# Mutations in a minibinder against acireductone dioxygenase

A tryptophan on a loop of acireductone dioxygenase is the most distinctive feature of the site studied here. A leucine and a proline precede it closely in the chain, and a nearby strand offers its backbone for hydrogen bonding. The target comes from a protostome, and the binder has 63 residues. All structures and binding outcomes described here are predicted, and none is measured.

Target sequence: MVKVWRMIDNVVDPRDQCQRNPPEPLKLEDLSEIGVLYYHVPEKSGLEKIAKERGYDSRDEITINREKMPNYDEKIKNFFEEHLHTDEEIRYIIDGHGYFDVRNKNDKWIRILSEPGDLLILPAGIYHRFTPDHDDYIHVTRLFQGLPKWEAHNRSNTTDSMNERKEYVQKIESN

Starting binder sequence: VLIINYNLNSDKADDEEYQKKVIKEQYKKMKKLKKEMKKNGDDDSIIFEIIYKNGHKFELRLR

This is the structural model for those sequences.
């Protein structure tokens, strides 16, 4: 079961859970309202039907691991920069865990705890960021529609004006 | 299904920009191959794989 919550406003350490006090847990329906899709896929082979139906034609694997990843702290800092993509971000958790943060309709952070078997699909134009937790380990399959668009667009007035951002905002406002 | 493997054995193999360059180049080649297969009545998918030094793969399917 994926776990989702509203984040505390004054984050001290982003690798903590960062729940509010009192906690504000959210449901899958709250994710779907902002265009975030979730599937539970207990076996990696189960990805093939979803990939075919959604046109995810390419994939790779990455391992975020403090011991094995050179320049770990710098790379983690870069993953945590708030940004959008012009394509979907599709991540399947093979092992380990981490946090995907997304902006809701009120521009507040929602935190998603991702764990093995979780398939998370972030829509193009959603502002988001990623961090591992204090275990400093996650193993992920990344899926892409066609050829990957590797570019992350850090949040600015420029990204607010991008077509993909505007289309995303219009889509979720009609929910 | 036609599977094509590309093993990265360059001294640049761990460079992310080099990896992206290889992916883009091979994608163009695979598109040309898929066109030629279709002209010959062959509608098989192509799975293109780049195999990194650490054993991880990038995979692209052309349907």
């Amino acid at each position: 079961m994926v776990k989702v919550w509203r984040m505390i406003d004054n984050v001290v350490d982003p690798r903590d859970q960062c729940q509010r006090n009192p906690p504000e847990p959210l449901k899958l329906e709250d994710l779907s309202e902002i265009g975030v899709l979730y599937y539970h896929v207990p076996e990696k082979s189960g990805l093939e039907k979803i990939a075919k139906e959604r046109g995810y034609d390419s994939r790779d694997e990455i391992t975020i691991n403090r011991e094995k990843m050179p320049n770990y702290d710098e790379k983690i800092k870069n993953f945590f920069e708030e940004h959008l993509h012009t394509d979907e971000e599709i991540r399947y958790i093979i092992d380990g865990h981490g946090y995907f943060d997304v902006r809701n309709k009120n521009d507040k952070w929602i935190r998603i705890l991702s764990e093995p078997g979780d398939l998370l699909i972030l829509p193009a134009g959603i502002y988001h960021r990623f961090t591992p937790d204090h275990d400093d380990y996650i193993h992920v399959t990344r899926l892409f529609q066609g050829l990957p668009k590797w570019e992350a667009h850090n949040r600015s007035n420029t990204t607010d004006s991008m077509n993909e951002r505007k289309e995303y905002v219009q889509k979720i406002e009609s929910n | 299904v036609l599977i094509i493997n590309y093993n990265l054995n360059s001294d640049k193999a761990d460079d992310e920009e080099y990896q992206k360059k290889v992916i883009k180049e091979q994608y163009k080649k695979m598109k040309k191959l898929k066109k030629e297969m279709k002209k010959n009545g062959d509608d098989d998918s192509i799975i293109f794989e780049i195999i990194y030094k650490n054993g991880h793969k990038f995979e692209l399917r052309l349907r």

In the starting design, the binder's first helix lays K20, I23 and K24 against target W150, and Y27 against target L147. Its third strand pairs with the target's strand through backbone hydrogen bonds from E59 to target R59 and from R61 to target D57. Binder F58 and L60 add side-chain packing, and R63 forms a salt bridge with target D57.

Each variant is made from, and compared with, the incumbent, meaning the best design so far. Mutations are always in the binder, and target residues are identified as such.

## F58R

F58R makes predicted affinity much lower. In the incumbent, this third-strand phenylalanine rests against target S58, D60 and P148, whereas the arginine variant has no reliably predicted binding mode. A flexible, charged chain is probably a poor substitute for the flat ring, even with an aspartate nearby.

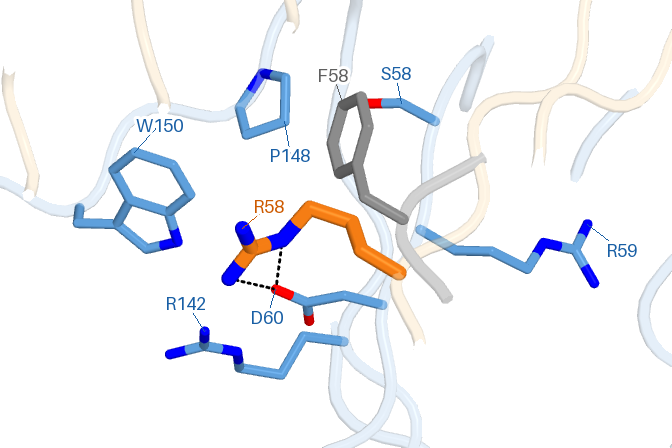
F58R beside target S58, D60 and P148, with the old side chain gray, the new one orange and target residues blue. Throughout, dashed lines are the polar contacts of just the one model drawn; the text follows the consensus of the predictions, so the two can differ.

## I23K

With I23K, predicted affinity is much lower. The isoleucine extends from the first helix onto target W150, and with lysine in its place the binder cannot be positioned with confidence. The likely cost is that of putting a charge where a branched hydrocarbon covers the indole ring.

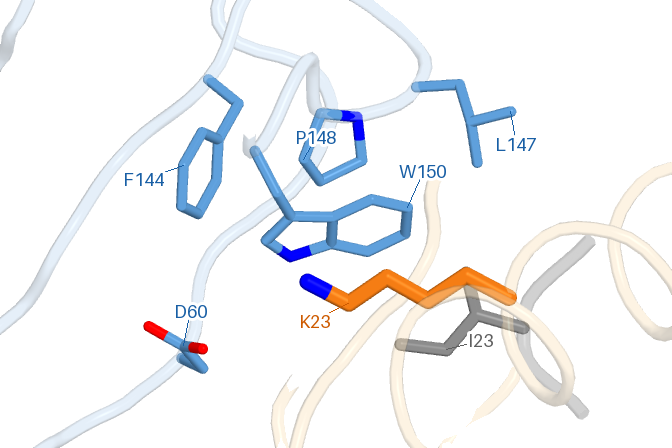
I23K laid onto the incumbent's pose, near target L147, P148 and W150.

## H56K

Predicted affinity is also far lower for H56K. This third-strand histidine only grazes target E61, T63 and H139, yet its replacement leaves the complex uncertain. Such light contacts do not explain so large a loss.

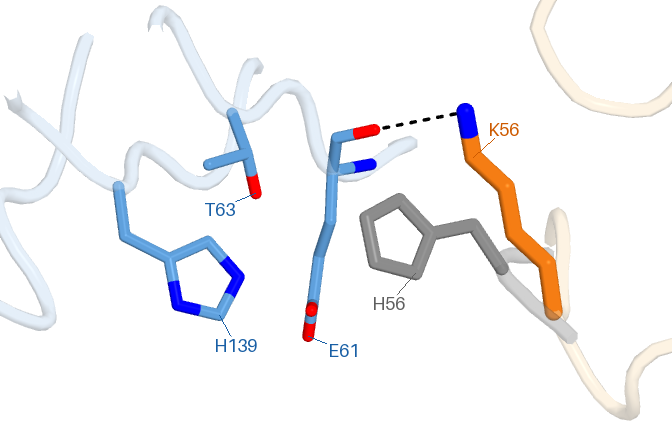
H56K with target E61, T63 and H139.

## K20Y

K20Y leaves predicted affinity about the same. The helix lysine lies against target W150, and tyrosine keeps that contact while reaching target P148. Elsewhere, F58 gains packing with target R59 and F144, and K24 leaves target W150. The rearrangement brings no net advantage, so the starting design remains the incumbent.

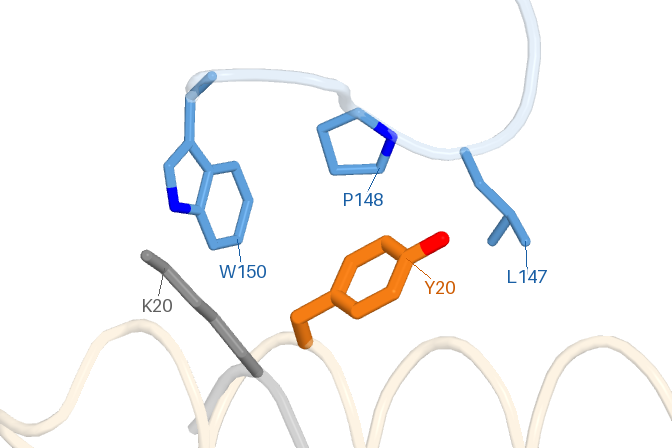
K20Y with target L147, P148 and W150.

## L60E

The L60E variant has lower predicted affinity. Leucine on the third strand sits against target D57 and S58, but glutamate yields no dependable model of the complex. Lost nonpolar packing and repulsion from target D57 are both plausible causes.

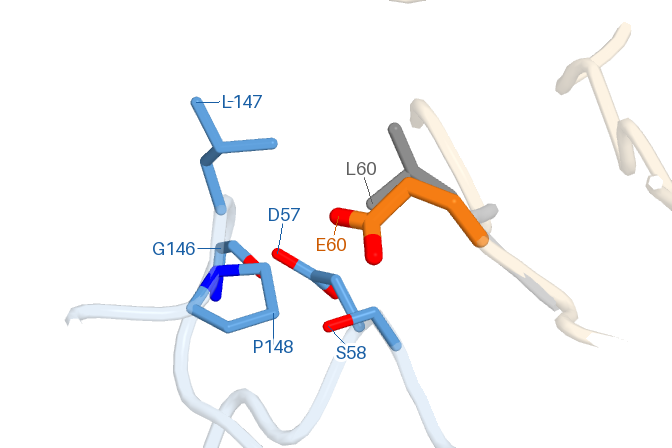
L60E superposed on the incumbent's pose, near target D57, S58 and L147.

## F58Q

F58Q gives much lower predicted affinity. The ring's packing against target S58, D60 and P148 gives way to an uncertain placement of the whole binder. Because glutamine is neutral, the earlier loss with arginine is unlikely to reflect charge alone.

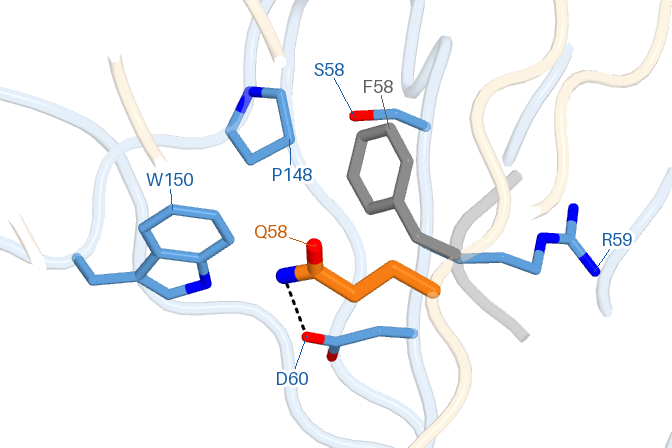
F58Q with target S58, D60 and P148.

## K20F

Predicted affinity is essentially unchanged by K20F. Where lysine packs against target W150, phenylalanine merely brushes target L147, P148 and W150. Binder E16 gains contact with target W150 as K24 loses it, I23 meets target P148, and E59 leans on target R59. An aromatic ring at position 20 appears to offer little, and the mutation is not kept.

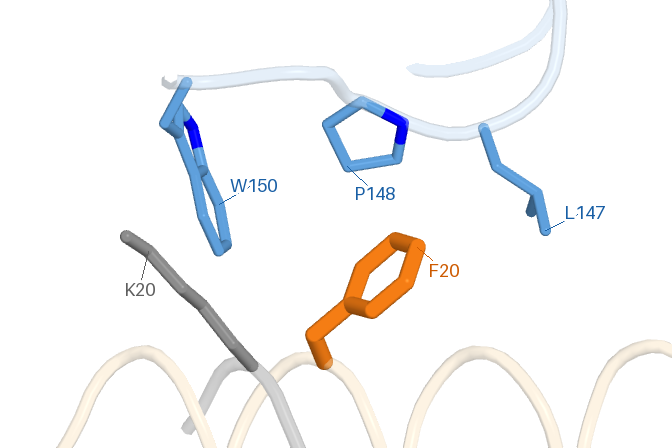
K20F with target L147, P148 and W150.

## E59H

E59H has no appreciable effect on predicted affinity. Histidine makes the same backbone hydrogen bond to target R59 as glutamate. Strand pairing uses main-chain atoms, which probably explains the tolerance. The incumbent retains E59.

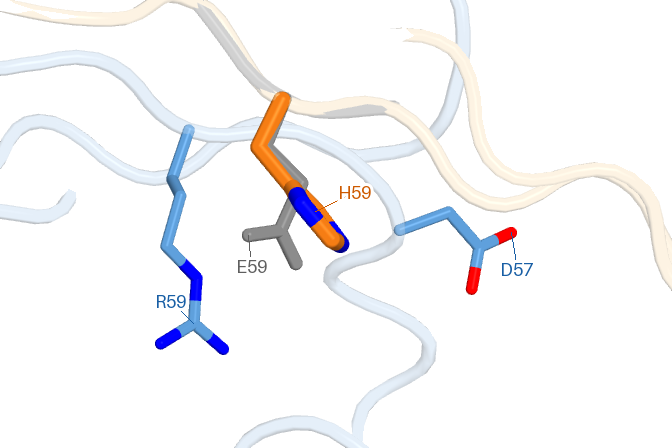
E59H with target D57 and R59.

## F58D

For F58D, predicted affinity is far lower. The ring that meets target S58, D60 and P148 is gone, and no trustworthy binding mode emerges. Aspartate may repel target D60, although loss of the ring is the simpler explanation given the arginine and glutamine variants.

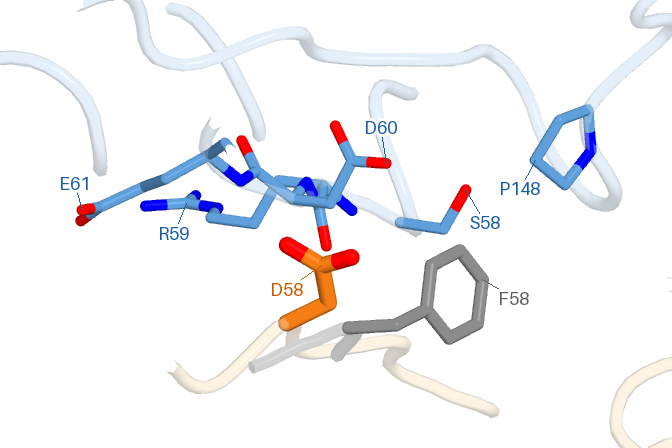
F58D laid onto the incumbent's pose, near target S58, D60 and P148.

## F58A

F58A likewise results in much lower predicted affinity. A methyl group replaces the side chain that spans target S58, D60 and P148, and the binder's position becomes uncertain. Alanine adds neither charge nor polarity, which suggests that the missing packing is itself costly.

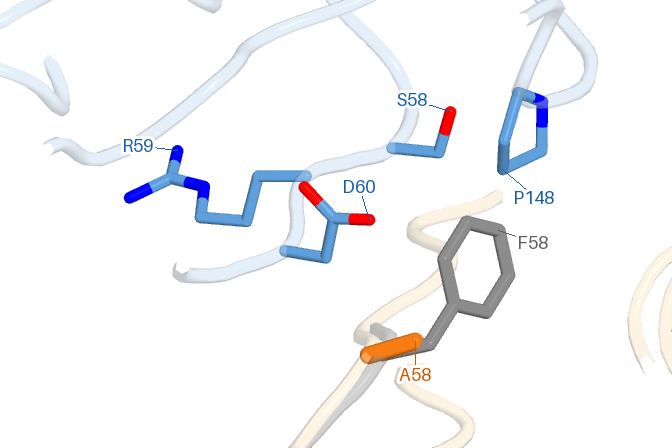
F58A with target S58, R59, D60 and P148.

## K20D

Predicted affinity is higher with K20D, and this variant becomes the incumbent. Aspartate lies against target W150, as lysine does. Around it, E16 gains contact with target W150, I23 reaches target P148, and H56 forms a hydrogen bond to target D60. Packing is lost between K24 and target W150, and between F58 and target D60.

Removing the positive charge seems insufficient, since tyrosine and phenylalanine do so without benefit. K20F also shares the new E16 and I23 contacts. The advantage may therefore lie in the H56 hydrogen bond, or in a short carboxylate that suits the polar edge of the indole.

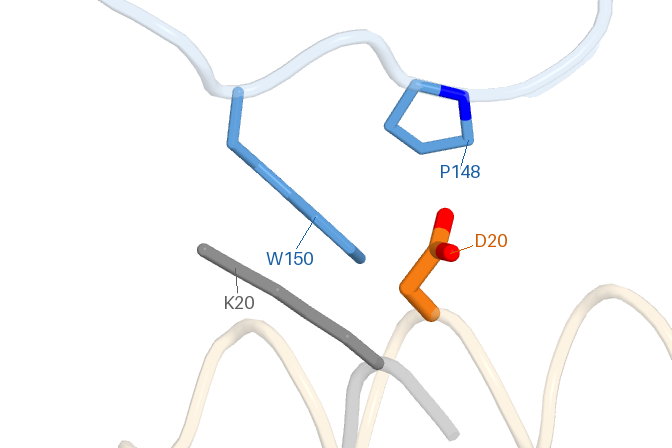
K20D with target P148 and W150.

## F58Y

F58Y roughly matches the new incumbent in predicted affinity. Phenylalanine now contacts target S58, R59, F144 and P148. Tyrosine retains the packing with target S58 and P148 and adds a hydrogen bond to that serine. The shared aromatic ring probably preserves the fit, but the hydroxyl brings no net gain and F58 stays.

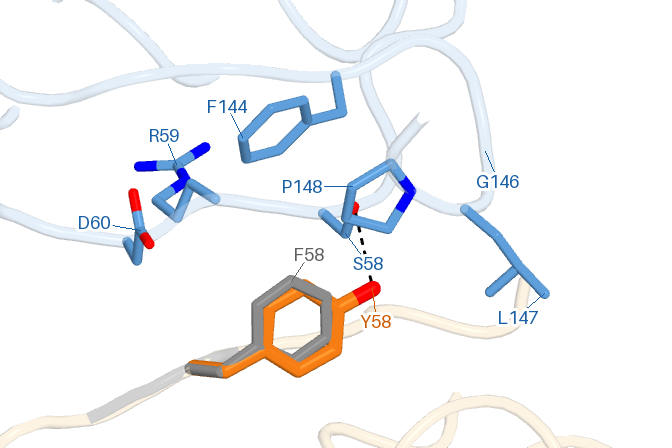
F58Y with target S58, R59, F144 and P148.

## E49Y

E49Y produces much higher predicted affinity and joins K20D in the incumbent. Position 49 lies on the binder's second strand, where neither glutamate nor tyrosine touches the target consistently. Elsewhere, I23 gains packing with target L147, while L60 loses it with target D57 and S58.

These shifts do not account for the size of the gain. Tyrosine generally favors strands more than glutamate does, so it may steady the sheet that presents the binding strand.

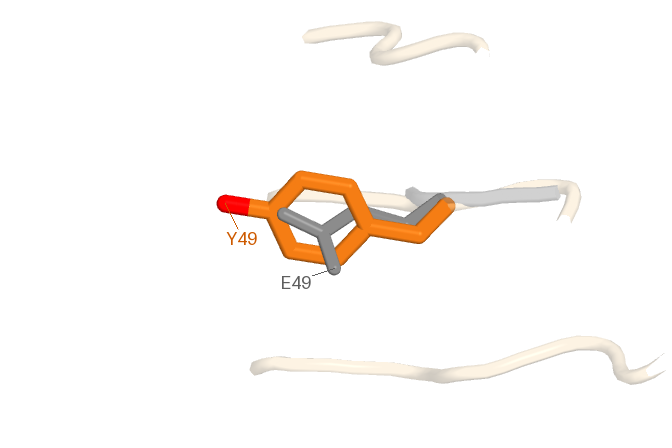
E49Y, with no target residue close enough to be drawn.

## F58E

With F58E, predicted affinity is far lower than the incumbent's. Phenylalanine nestles among target S58, R59, F144 and P148, whereas the glutamate variant has no well-defined placement. Even with K20D and E49Y present, the interface appears to depend on the ring.

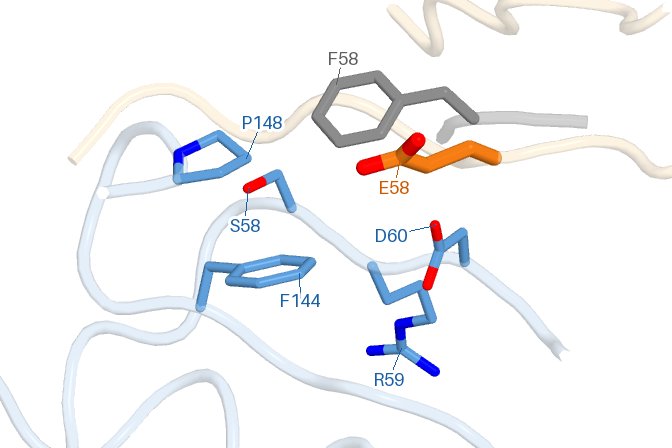
F58E superposed on the incumbent's pose, near target S58, R59, F144 and P148.

## R61V

Predicted affinity holds about level with R61V. The third-strand arginine forms a salt bridge with target E48 but also sits near the positive charge of target R59. Valine removes both interactions and keeps the backbone hydrogen bond to target D57, while F58 loses contact with target R59. The lost attraction and relieved repulsion may offset each other. The incumbent keeps R61.

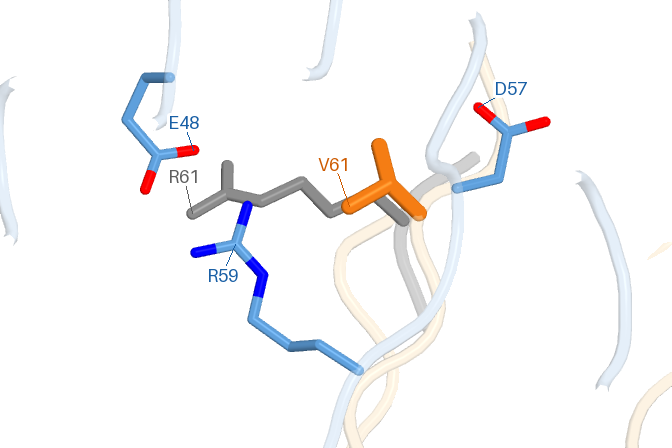
R61V with target E48, D57 and R59.

## L60H

L60H leads to much lower predicted affinity. In the incumbent, leucine lies against target L147. Histidine makes no consistent target contact, and the binder adopts a different pose. Together with L60E, this suggests that a nonpolar side chain here helps to seat the strand.

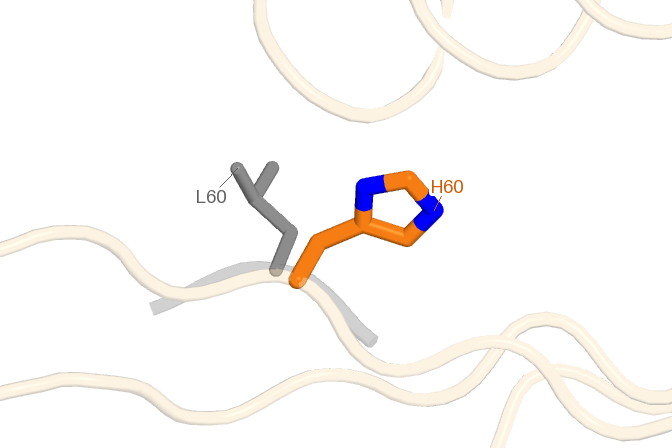
L60H with the old binder laid onto the new pose and no target residue near enough to be drawn.

## F58L

The F58L variant is much lower in predicted affinity. Of the ring's partners, target S58, R59, F144 and P148, leucine retains only the proline. Binder D14 also loses its salt bridge with target K75, and E16 and Q19 leave target W150.

A new hydrogen bond from Y27 to target D57 does not compensate, nor does packing of L60 against target S58 and R61 against target E48. Hydrophobicity alone seems inadequate at position 58, where the reach and flatness of a ring probably matter.

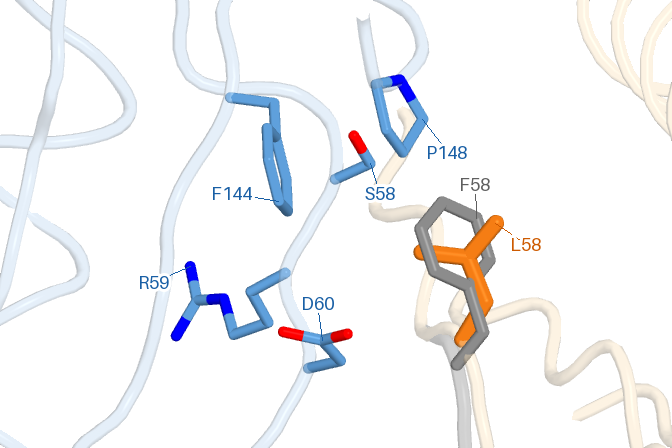
F58L with target S58, R59, F144 and P148.

## Q19S

Q19S lowers predicted affinity. Glutamine on the first helix rests against target W150, while the shorter serine has no lasting target contact. Also lost are the D14 salt bridge with target K75 and the packing of E16 against target W150 and I23 against target P148.

Binder R63 gains a salt bridge with target E48 but approaches the like charge of target R59, and K12 similarly nears target R142. The longer side chain at position 19 plausibly helps to hold the helix against the target loop.

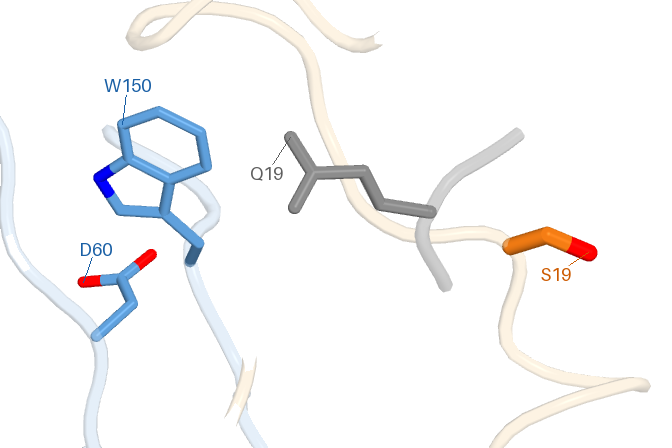
Q19S with target D60 and W150.

## K20D+E49Y

The best design overall is K20D+E49Y, with much higher predicted affinity than the start and a confidently modelled interface.

Final binder sequence: VLIINYNLNSDKADDEEYQDKVIKEQYKKMKKLKKEMKKNGDDDSIIFYIIYKNGHKFELRLR

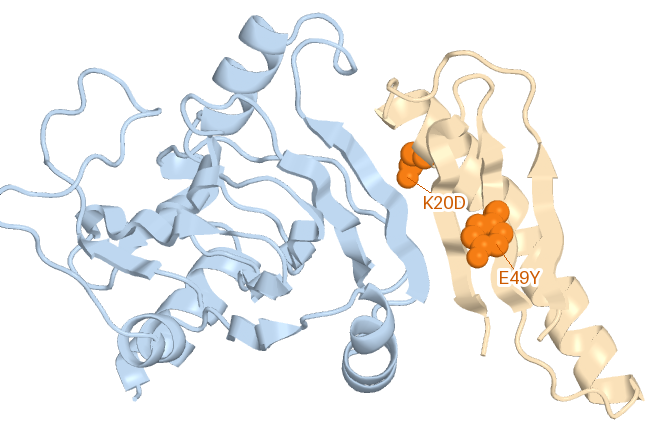
The whole final complex, with the target pale blue, the binder pale orange and the K20D+E49Y side chains as orange spheres.

## What the target wants from a binder

The predictions favor a helix that gathers side chains around target W150. Binder I23 supplies nonpolar packing across target L147, P148 and W150, with Y27 also against target L147. Binder E16, Q19 and D20 all meet the tryptophan, and D20 hydrogen-bonds to it in the final model. Aspartate is preferred to lysine or the tested aromatics at position 20, and glutamine to serine at position 19.

They also favor a strand whose backbone pairs with target D57 and R59, anchored by phenylalanine or tyrosine at binder position 58 against target S58 and P148. On either side, the preferred residues are H56, hydrogen-bonded to target D60, and nonpolar L60, against target L147. Binder positions 59 and 61 are more permissive, accepting histidine and valine respectively with their backbone bonds intact. Away from direct contact, tyrosine is strongly favored over glutamate at position 49, perhaps because it supports the fold.

The changes to avoid, on these predictions, are a nonaromatic residue at binder position 58, lysine at 23 or 56, a charged or polar residue at 60, and shortening of Q19 to serine.